Minibinder design against a SnoaL-like domain-containing protein from Pseudonocardiaceae

The starting design is a 63-residue minibinder that lays its second helix across a SnoaL-like domain-containing protein. Binding was never measured, and all structures and outcomes here come from computation.

Target: MTATPETWIGRYYELCGAKDIDRAMEFWAPEGVLRFANFDPLVGRELIHSTLSELVNSWVKETHTLLNLWELTGGLVAFEMDVAFDRHDGQHVSVPGAAVCRVDGERFLEQRIYVDMAPVFAATAGV

Starting design: MRKYTKEELKRIARRQIRIMREAREMLKNNPGISGYFRNQLYFRLFLAKKVLVSAIRRLKEMQ

The two are predicted to dock like this:
């Protein structure tokens, strides 16, 4: 049974927020591509897995709130979200984000995330 | 989805080496840089290293 994109993408982000990256990778195609902000793409589920597993330790907690989601033809999905971070220095930061994804079934073939991470990067030294 | 060619992997690797060199130079030449910018440089180093290691591994698999 295939859940709607709103449901399984929501589940994916819940796993990421819980730092359960092992389970989150079930939503990625083996050669999936994650394009995060202005950084070079992470190509391949293995690289995405390794990178996210280390990255989630950069903050105490992250919470995603999925706002709007649009399904388009050809396996395209776009959505908006708010991402809240509880940083190790005790600060709480919330930033808006958007994504354009190419999907197949309940798996990302590509996820292109538009977000300004500048407020978040001061996790170790304060802003 | 798309498999990389050997030449594409070499180009990717060279780009990551350049990114890492530039970030390391910024850190070395600016020891008083604010924690915000320092963390951003460390994040770029982190990501570039992950991508570089992956590209090198894939290149070795193609030998």
């Amino acid at each position: 049974m295939t859940a709607t994109p709103e449901t399984w993408i929501g589940r994916y982000y819940e796993l990421c927020g819980a730092k359960d990256i092992d389970r989150a990778m079930e939503f990625w195609a083996p050669e999936g591509v994650l394009r995060f902000a202005n950084f070079d793409p992470l190509v391949g589920r293995e690289l995405i897995h390794s990178t996210l597993s280390e990255l989630v330790n950069s903050w105490v907690k992250e919470t995603h709130t999925l706002l709007n989601l649009w399904e388009l033809t050809g396996g395209l999905v776009a959505f908006e979200m708010d991402v809240a971070f509880d940083r190790h220095d005790g600060q709480h930061v919330s930033v808006p984000g958007a994504a354009v994804c190419r999907v197949d079934g309940e798996r990302f073939l590509e996820q292109r995330i538009y977000v300004d991470m500048a407020p978040v990067f001061a996790a170790t030294a304060g802003v | 989805m798309r498999k990389y060619t050997k030449e594409e992997l070499k180009r990717i690797a060279r780009r990551q080496i350049r990114i890492m060199r530039e970030a390391r130079e910024m850190l070395k030449n600016n020891p008083g840089i604010s924690g915000y910018f320092r963390n951003q440089l460390y994040f770029r180093l982190f990501l570039a290293k992950k991508v570089l290691v992956s590209a090198i591994r894939r290149l070795k698999e193609m030998q």

Mutations and unlabelled residues belong to the binder. On helix 2, F43 sits among target F36, F39, L55 and F121, while R44 and L47 lean on target F39. Y36, N39 and Q40 meet the target's A118 to A122 stretch. F46, K50, S54 and R57 follow the target helix running from E46 to L55, with salt bridges from K50 to target E54 and from R57 to target E46. R58 hydrogen-bonds to the backbone of target V43. From helix 1, R15 and Q16 engage target D40, and in the N-terminal loop M1 rests on target R102 and L109, and Y4 on target V43.

Round 1. F43E + L47M + S54E + R58Y is expected to be a far weaker binder than the starting design, which remains the running best. The variant cannot be placed reliably, so its new contacts are unknown. F43E is a likely culprit, since it puts a carboxylate where a ring lay among target F36, F39, L55 and F121, but the other mutations may contribute.

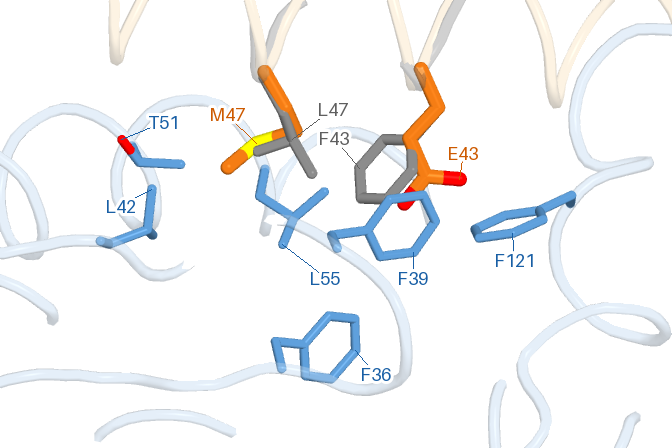
F43E and L47M laid onto the earlier pose near target F36, F39, L55 and F121, with old side chains gray, new ones orange and target residues blue. Dashes in these pictures mark polar contacts in a single prediction; the description keeps to bonds found in a majority of the models.

Round 2. Y4R + Y36L + F43Y + R44Q comes out far behind in the prediction, with no dependable binding mode. Aromatic rings are removed from beside target V43 and from target A118 and A122. F43Y keeps its ring but adds a hydroxyl, which may lack a hydrogen-bond partner in such nonpolar surroundings.

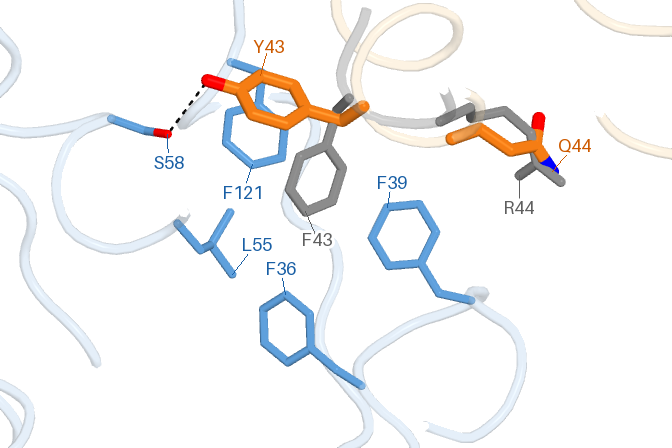
F43Y and R44Q with target F36, F39, L55 and F121.

Round 3. R15H + N39M + L47P + S54D is predicted to destabilize the complex severely. How it would sit is unresolved. Histidine is shorter than arginine and mostly neutral, a poor substitute in the salt bridge to target D40. Proline probably distorts helix 2 just where L47 met target F39.

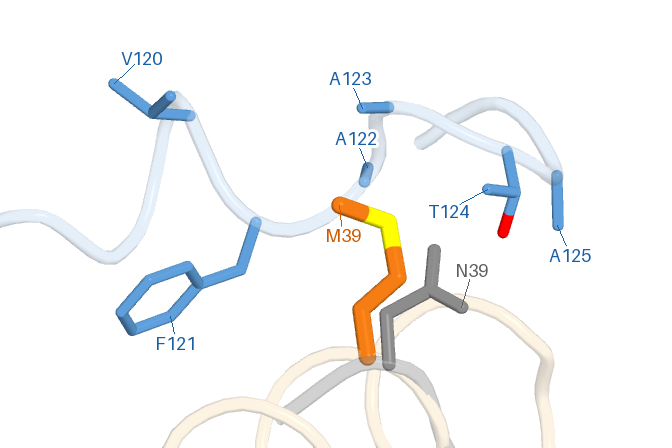
N39M laid onto the earlier pose beside target F121, A122 and A123.

Round 4. R15A + L47A is predicted to impair binding heavily. Both side chains shrink to a methyl, too short for the salt bridge with target D40 and probably for the packing on target F39, and no convincing arrangement remains. At least one of these side chains appears important, though the pair cannot tell us which.

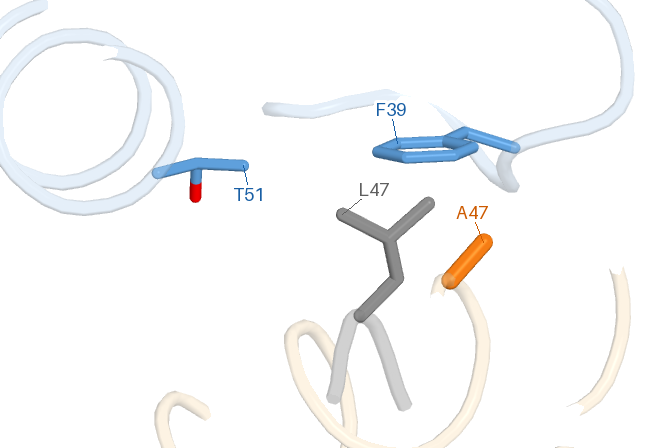
L47A with target F39 and T51.

Round 5. With Y36I + N39Y + F43Y + R58Q, the design is expected to be a much weaker binder. Its position on the target is uncertain. The hydroxyl again enters the nonpolar site around F43, and a bulky ring replaces the asparagine that hydrogen-bonded to the backbone of target F121. Crowding there is plausible but unproven.

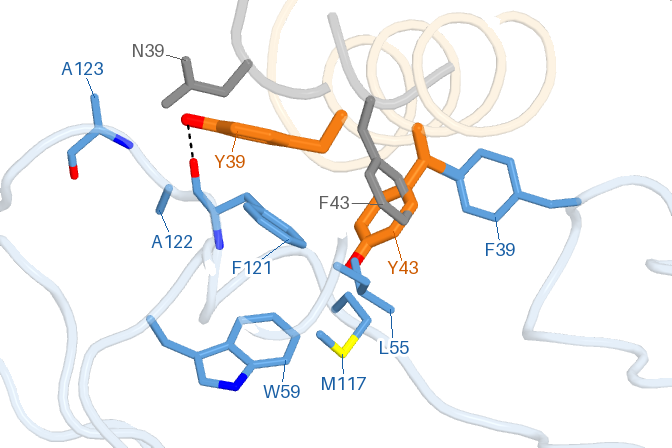
F43Y and N39Y near target F39, L55, F121 and A122.

Round 6. N39Y + Q40M + R44F + L47S falls far behind in the prediction and yields no trustworthy interface. N39 and Q40 both touched target F121, and R44 and L47 both touched target F39, so the contacts to both rings change at once. Added hydrophobic bulk at positions 39, 40 and 44 apparently does not make up for a small, polar serine at 47.

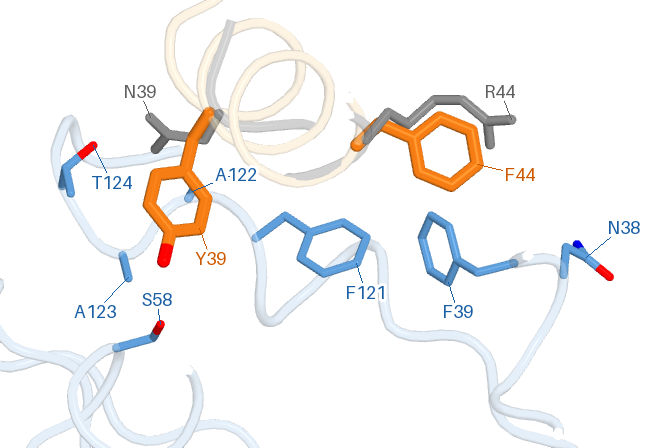
R44F and N39Y laid onto the earlier pose near target F39, F121 and A122.

Round 7. R15I + Y36F + R38F + K50I is predicted to destabilize the complex greatly, leaving the binder without a clear placement. R38 only grazed target A125, but R15 and K50 formed salt bridges with target D40 and E54, and K50 also hydrogen-bonded to target S50. Isoleucine can do neither job, which may leave those polar groups poorly satisfied.

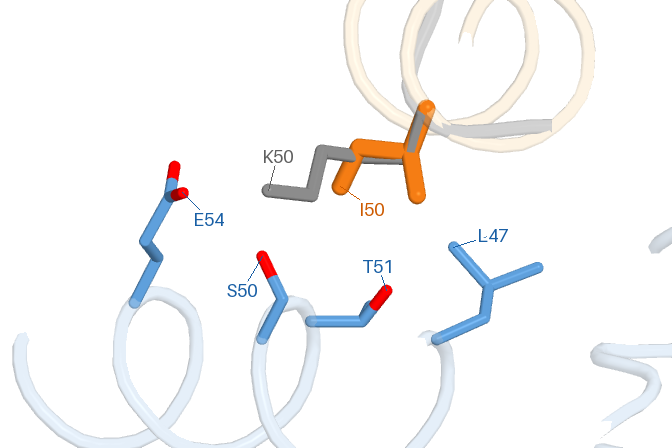
K50I laid onto the earlier pose by target S50, T51 and E54.

Round 8. Y4F + N39D is expected to be a weaker binder, though by less than the earlier variants. Its docking is also unreliable. Y4F removes only a hydroxyl from the ring on target V43. N39D swaps a hydrogen-bond donor for a charged acceptor next to the backbone of target F121, which seems the likelier cost.

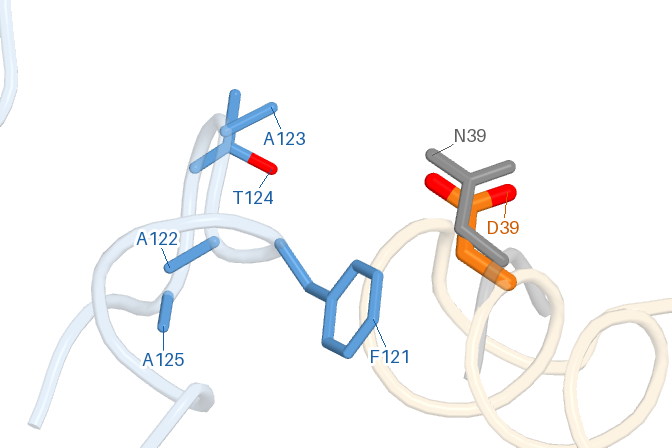
N39D beside target F121, A122 and A123.

Round 9. N39A + A48H is predicted to improve binding and becomes the running best, so both mutations carry forward. A39 gives up the backbone hydrogen bond and instead nestles against target A118, F121 and A122, where a methyl plausibly allows a closer approach. H48 reaches target D40, whereas the alanine had no steady contact. The binder also shifts, bringing M1 onto target E31. Neither mutation can be credited alone.

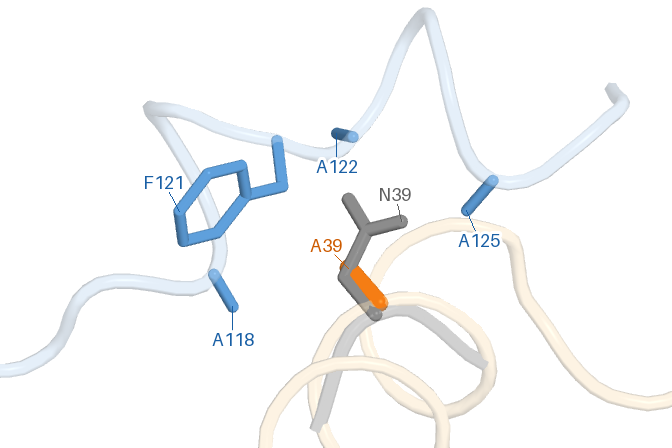
N39A near target A118, F121 and A122, with the old binder laid onto the new pose.

Round 10. Y36G + L47M comes out level with the running best in the prediction and is not kept. Y36, by now hydrogen-bonded to target D116 and lying on target A118 and P119, becomes a glycine that just brushes target F121. M47 covers target F36 and F39 as leucine did. As the binder resettles, Y4 gains target P41, I12 gains target D40 and Q40 gains target F121, while M1 leaves target E31 and both A39 and Q40 leave target A118. The gains and losses seem to cancel.

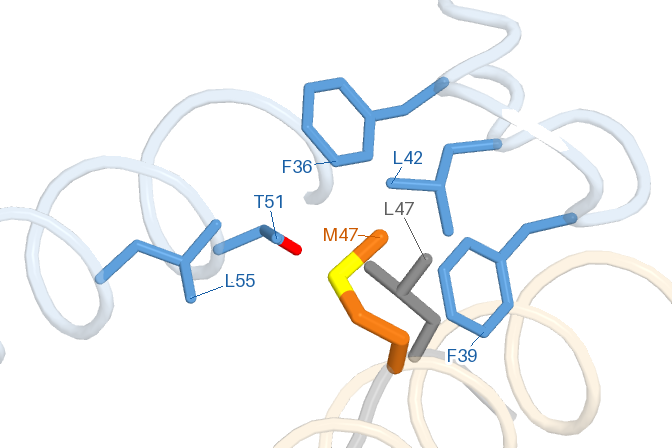
L47M among target F36, F39, T51 and L55.

Round 11. Y4E + R15Q + A39P + R58E is predicted to impair binding drastically, and no credible complex forms. R15Q removes the charge paired with target D40, while glutamates replace both residues touching nonpolar target V43. Proline at 39 may also disturb the helix where it meets target F121.

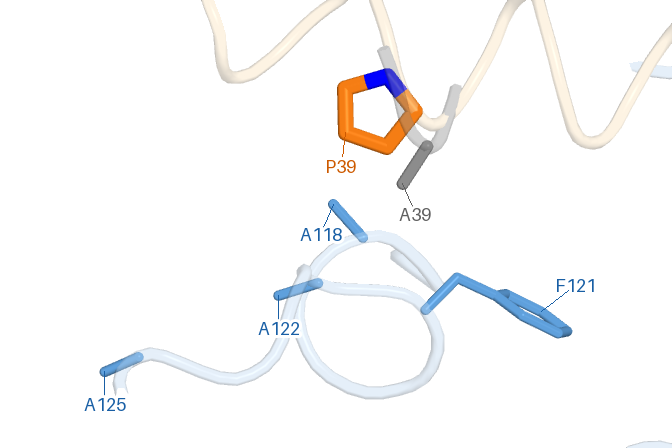
A39P beside target A118, F121 and A122.

Round 12. The prediction puts R38A + A39D + Q40L + K50N far behind the running best, with its orientation undetermined. R38 had no steady contact to lose. Aspartate, however, brings charge to the nonpolar patch at target A118, F121 and A122, and leucine cannot keep Q40's hydrogen bond to target D116. Asparagine is too short and lacks the charge to replace K50 against target E54.

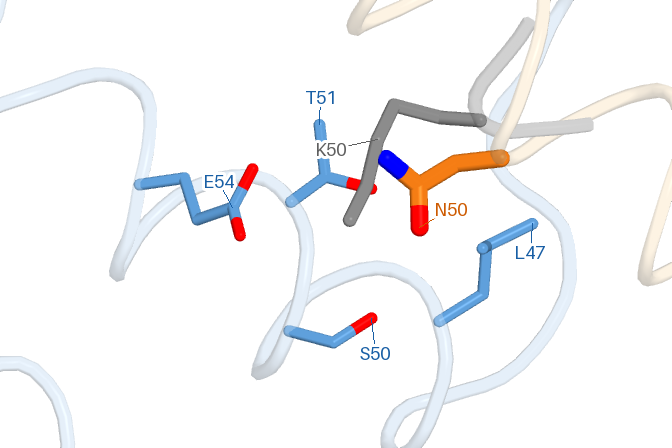
K50N with target S50, T51 and E54.

Round 13. F43V + L47I + K50E + R57K is expected to be a far weaker binder, again without a settled fit. Valine probably underfills the space F43 occupied against target F39, M117 and F121, and K50E turns attraction to target E54 into likely repulsion. L47I and R57K are milder changes whose effects cannot be separated here.

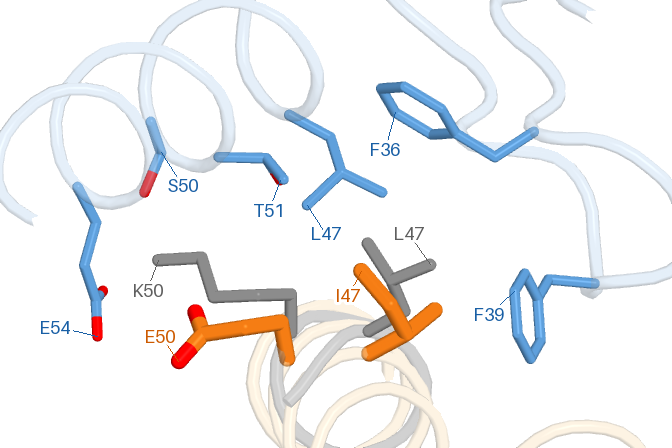
L47I and K50E laid onto the earlier pose near target F36, F39, S50 and E54.

Round 14. Q16A + F46T + K50F + S54P is predicted to destabilize the complex sharply, and offers no reliable geometry to inspect. Q16A removes a hydrogen bond to target D40. F46T and K50F take away the ring on target T51, E54 and L55 and the salt bridge beside it. Proline likely disrupts the helix opposite target L47.

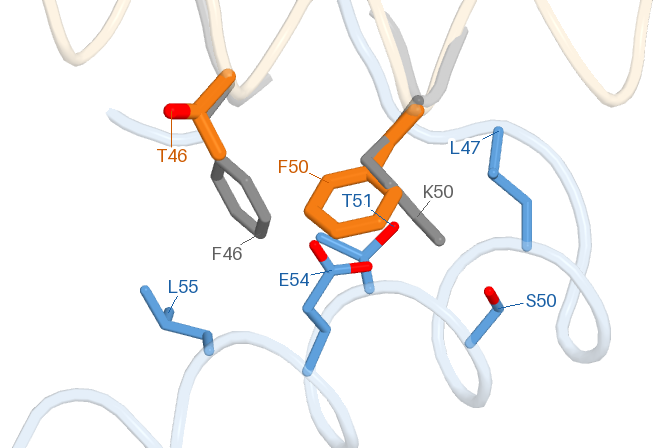
K50F and F46T laid onto the earlier pose by target T51, E54 and L55.

Round 15. Y36G + R44E + L47M + R57M comes out ahead in the prediction, and all four carry forward in the new running best. G36 again sheds the tyrosine's contacts, E44 still lies on target F39, and M47 adds target T51 to its hold on target F36 and F39. M57 trades the salt bridge with target E46 for packing on target L47. In the shifted complex, M1 gains target L109, Y4 target P41 and I12 target D40, while A39 leaves target A118 and F121 and Q40 leaves target A118. Since Y36G + L47M was neutral in round 10, adding R44E + R57M makes the difference, perhaps through methionine's nonpolar fit to target L47.

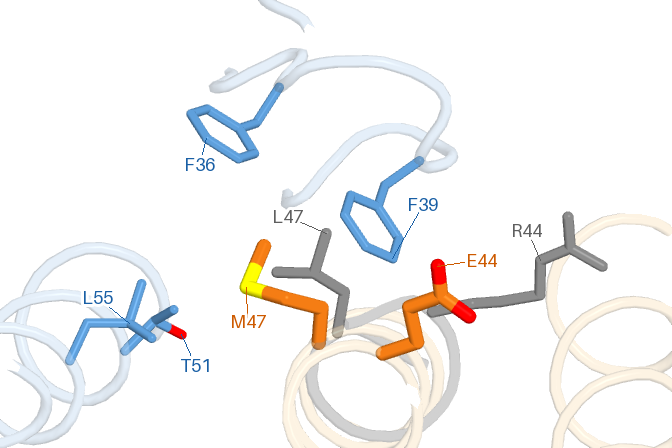
L47M and R44E with target F36, F39, T51 and L55.

Round 16. Y4I + I12M + F46P + K50E is predicted to impair binding severely. The variant finds no well-defined seat. Y4 lay on target P41 and V43 and I12 on target D40, but the helix 2 mutations look more damaging: proline replaces the ring on target T51, E54 and L55, and glutamate again faces the like charge of target E54.

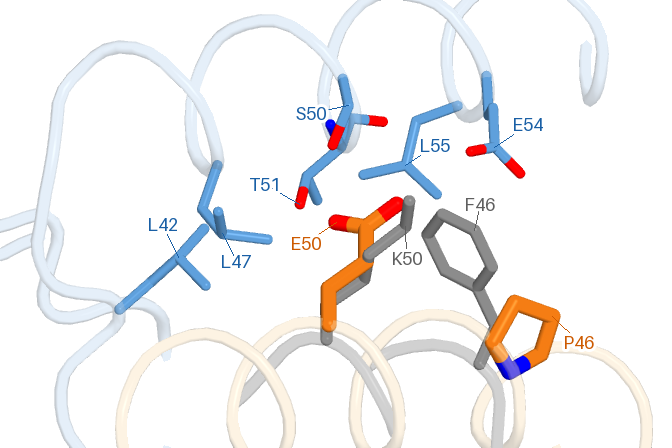
K50E and F46P laid onto the earlier pose near target S50, T51, E54 and L55.

Round 17. I17T + R58K leaves predicted binding essentially unchanged, and the running best stands. Position 17 makes no steady target contact in either form. K58 keeps arginine's packing on target V43 and adds a salt bridge to target E31, while I12 picks up target P41. E61 also ends up near target E31, and that repulsion may offset the gains.

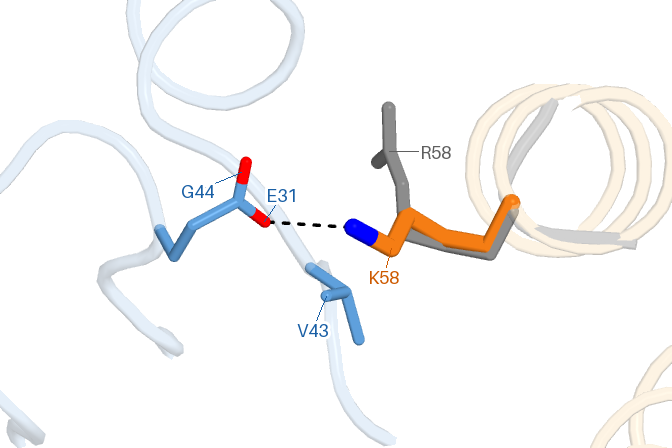
R58K with target E31, V43 and G44.

Round 18. M26Y + Q40Y + V53A + R58K is predicted to stabilize the complex and is adopted as the running best. Y40 spans target A118 and F121, where glutamine touched only the latter, and a broad ring should suit this nonpolar patch. Position 26 stays clear of the target, A53 remains on target L47, and K58 on target V43. Elsewhere I12 gains target P41, F43 target M117 and M57 target E46. Q40Y is the most visible candidate for the improvement, but is not tested alone.

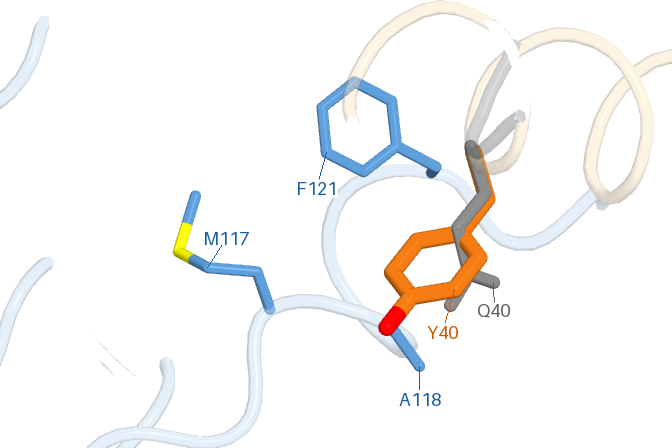
Q40Y with target M117, A118 and F121.

The round 18 design is the best overall. It carries M26Y + Y36G + N39A + Q40Y + R44E + L47M + A48H + V53A + R57M + R58K, has a confidently modelled interface, and is expected to be a far stronger binder than the starting design.

Final design: MRKYTKEELKRIARRQIRIMREAREYLKNNPGISGGFRAYLYFELFMHKKVLASAIMKLKEMQ

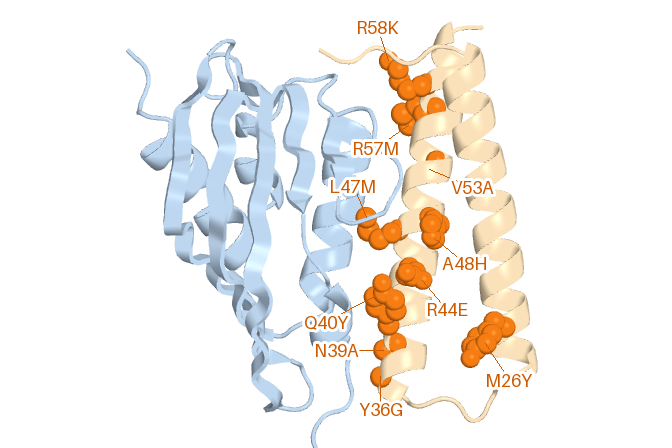
The whole final complex, with the target pale blue, the binder pale orange and side chains that differ from the start as orange spheres.

The predictions favor an intact helix with a nonpolar face over target F36, F39, L55, M117 and F121. F43 is its centre, F46 covers target T51, E54 and L55, and leucine or methionine suits position 47. Toward target A118 and F121, the favored combination is alanine at 39 and tyrosine at 40, with no side chain needed at 36. E44 and H48 lie on target F39. Farther along, V51 meets the target's D40 to L42 loop, A53, S54 and M57 gather on target L47, and Y4 and K58 cover target V43.

The predictions also favor keeping the polar anchors: R15 and Q16 at target D40, and K50 at target S50 and E54. The salt bridge from position 57 to target E46 appears dispensable.

Avoid proline in helix 2, charged, hydroxyl-bearing or smaller residues at 43, truncation at 47, aspartate or bulk at 39, and loss of the positive charge at 15 or 50. Every variant with such a change is predicted to be weaker, but each carried other mutations too, so these cautions are inferences from combinations.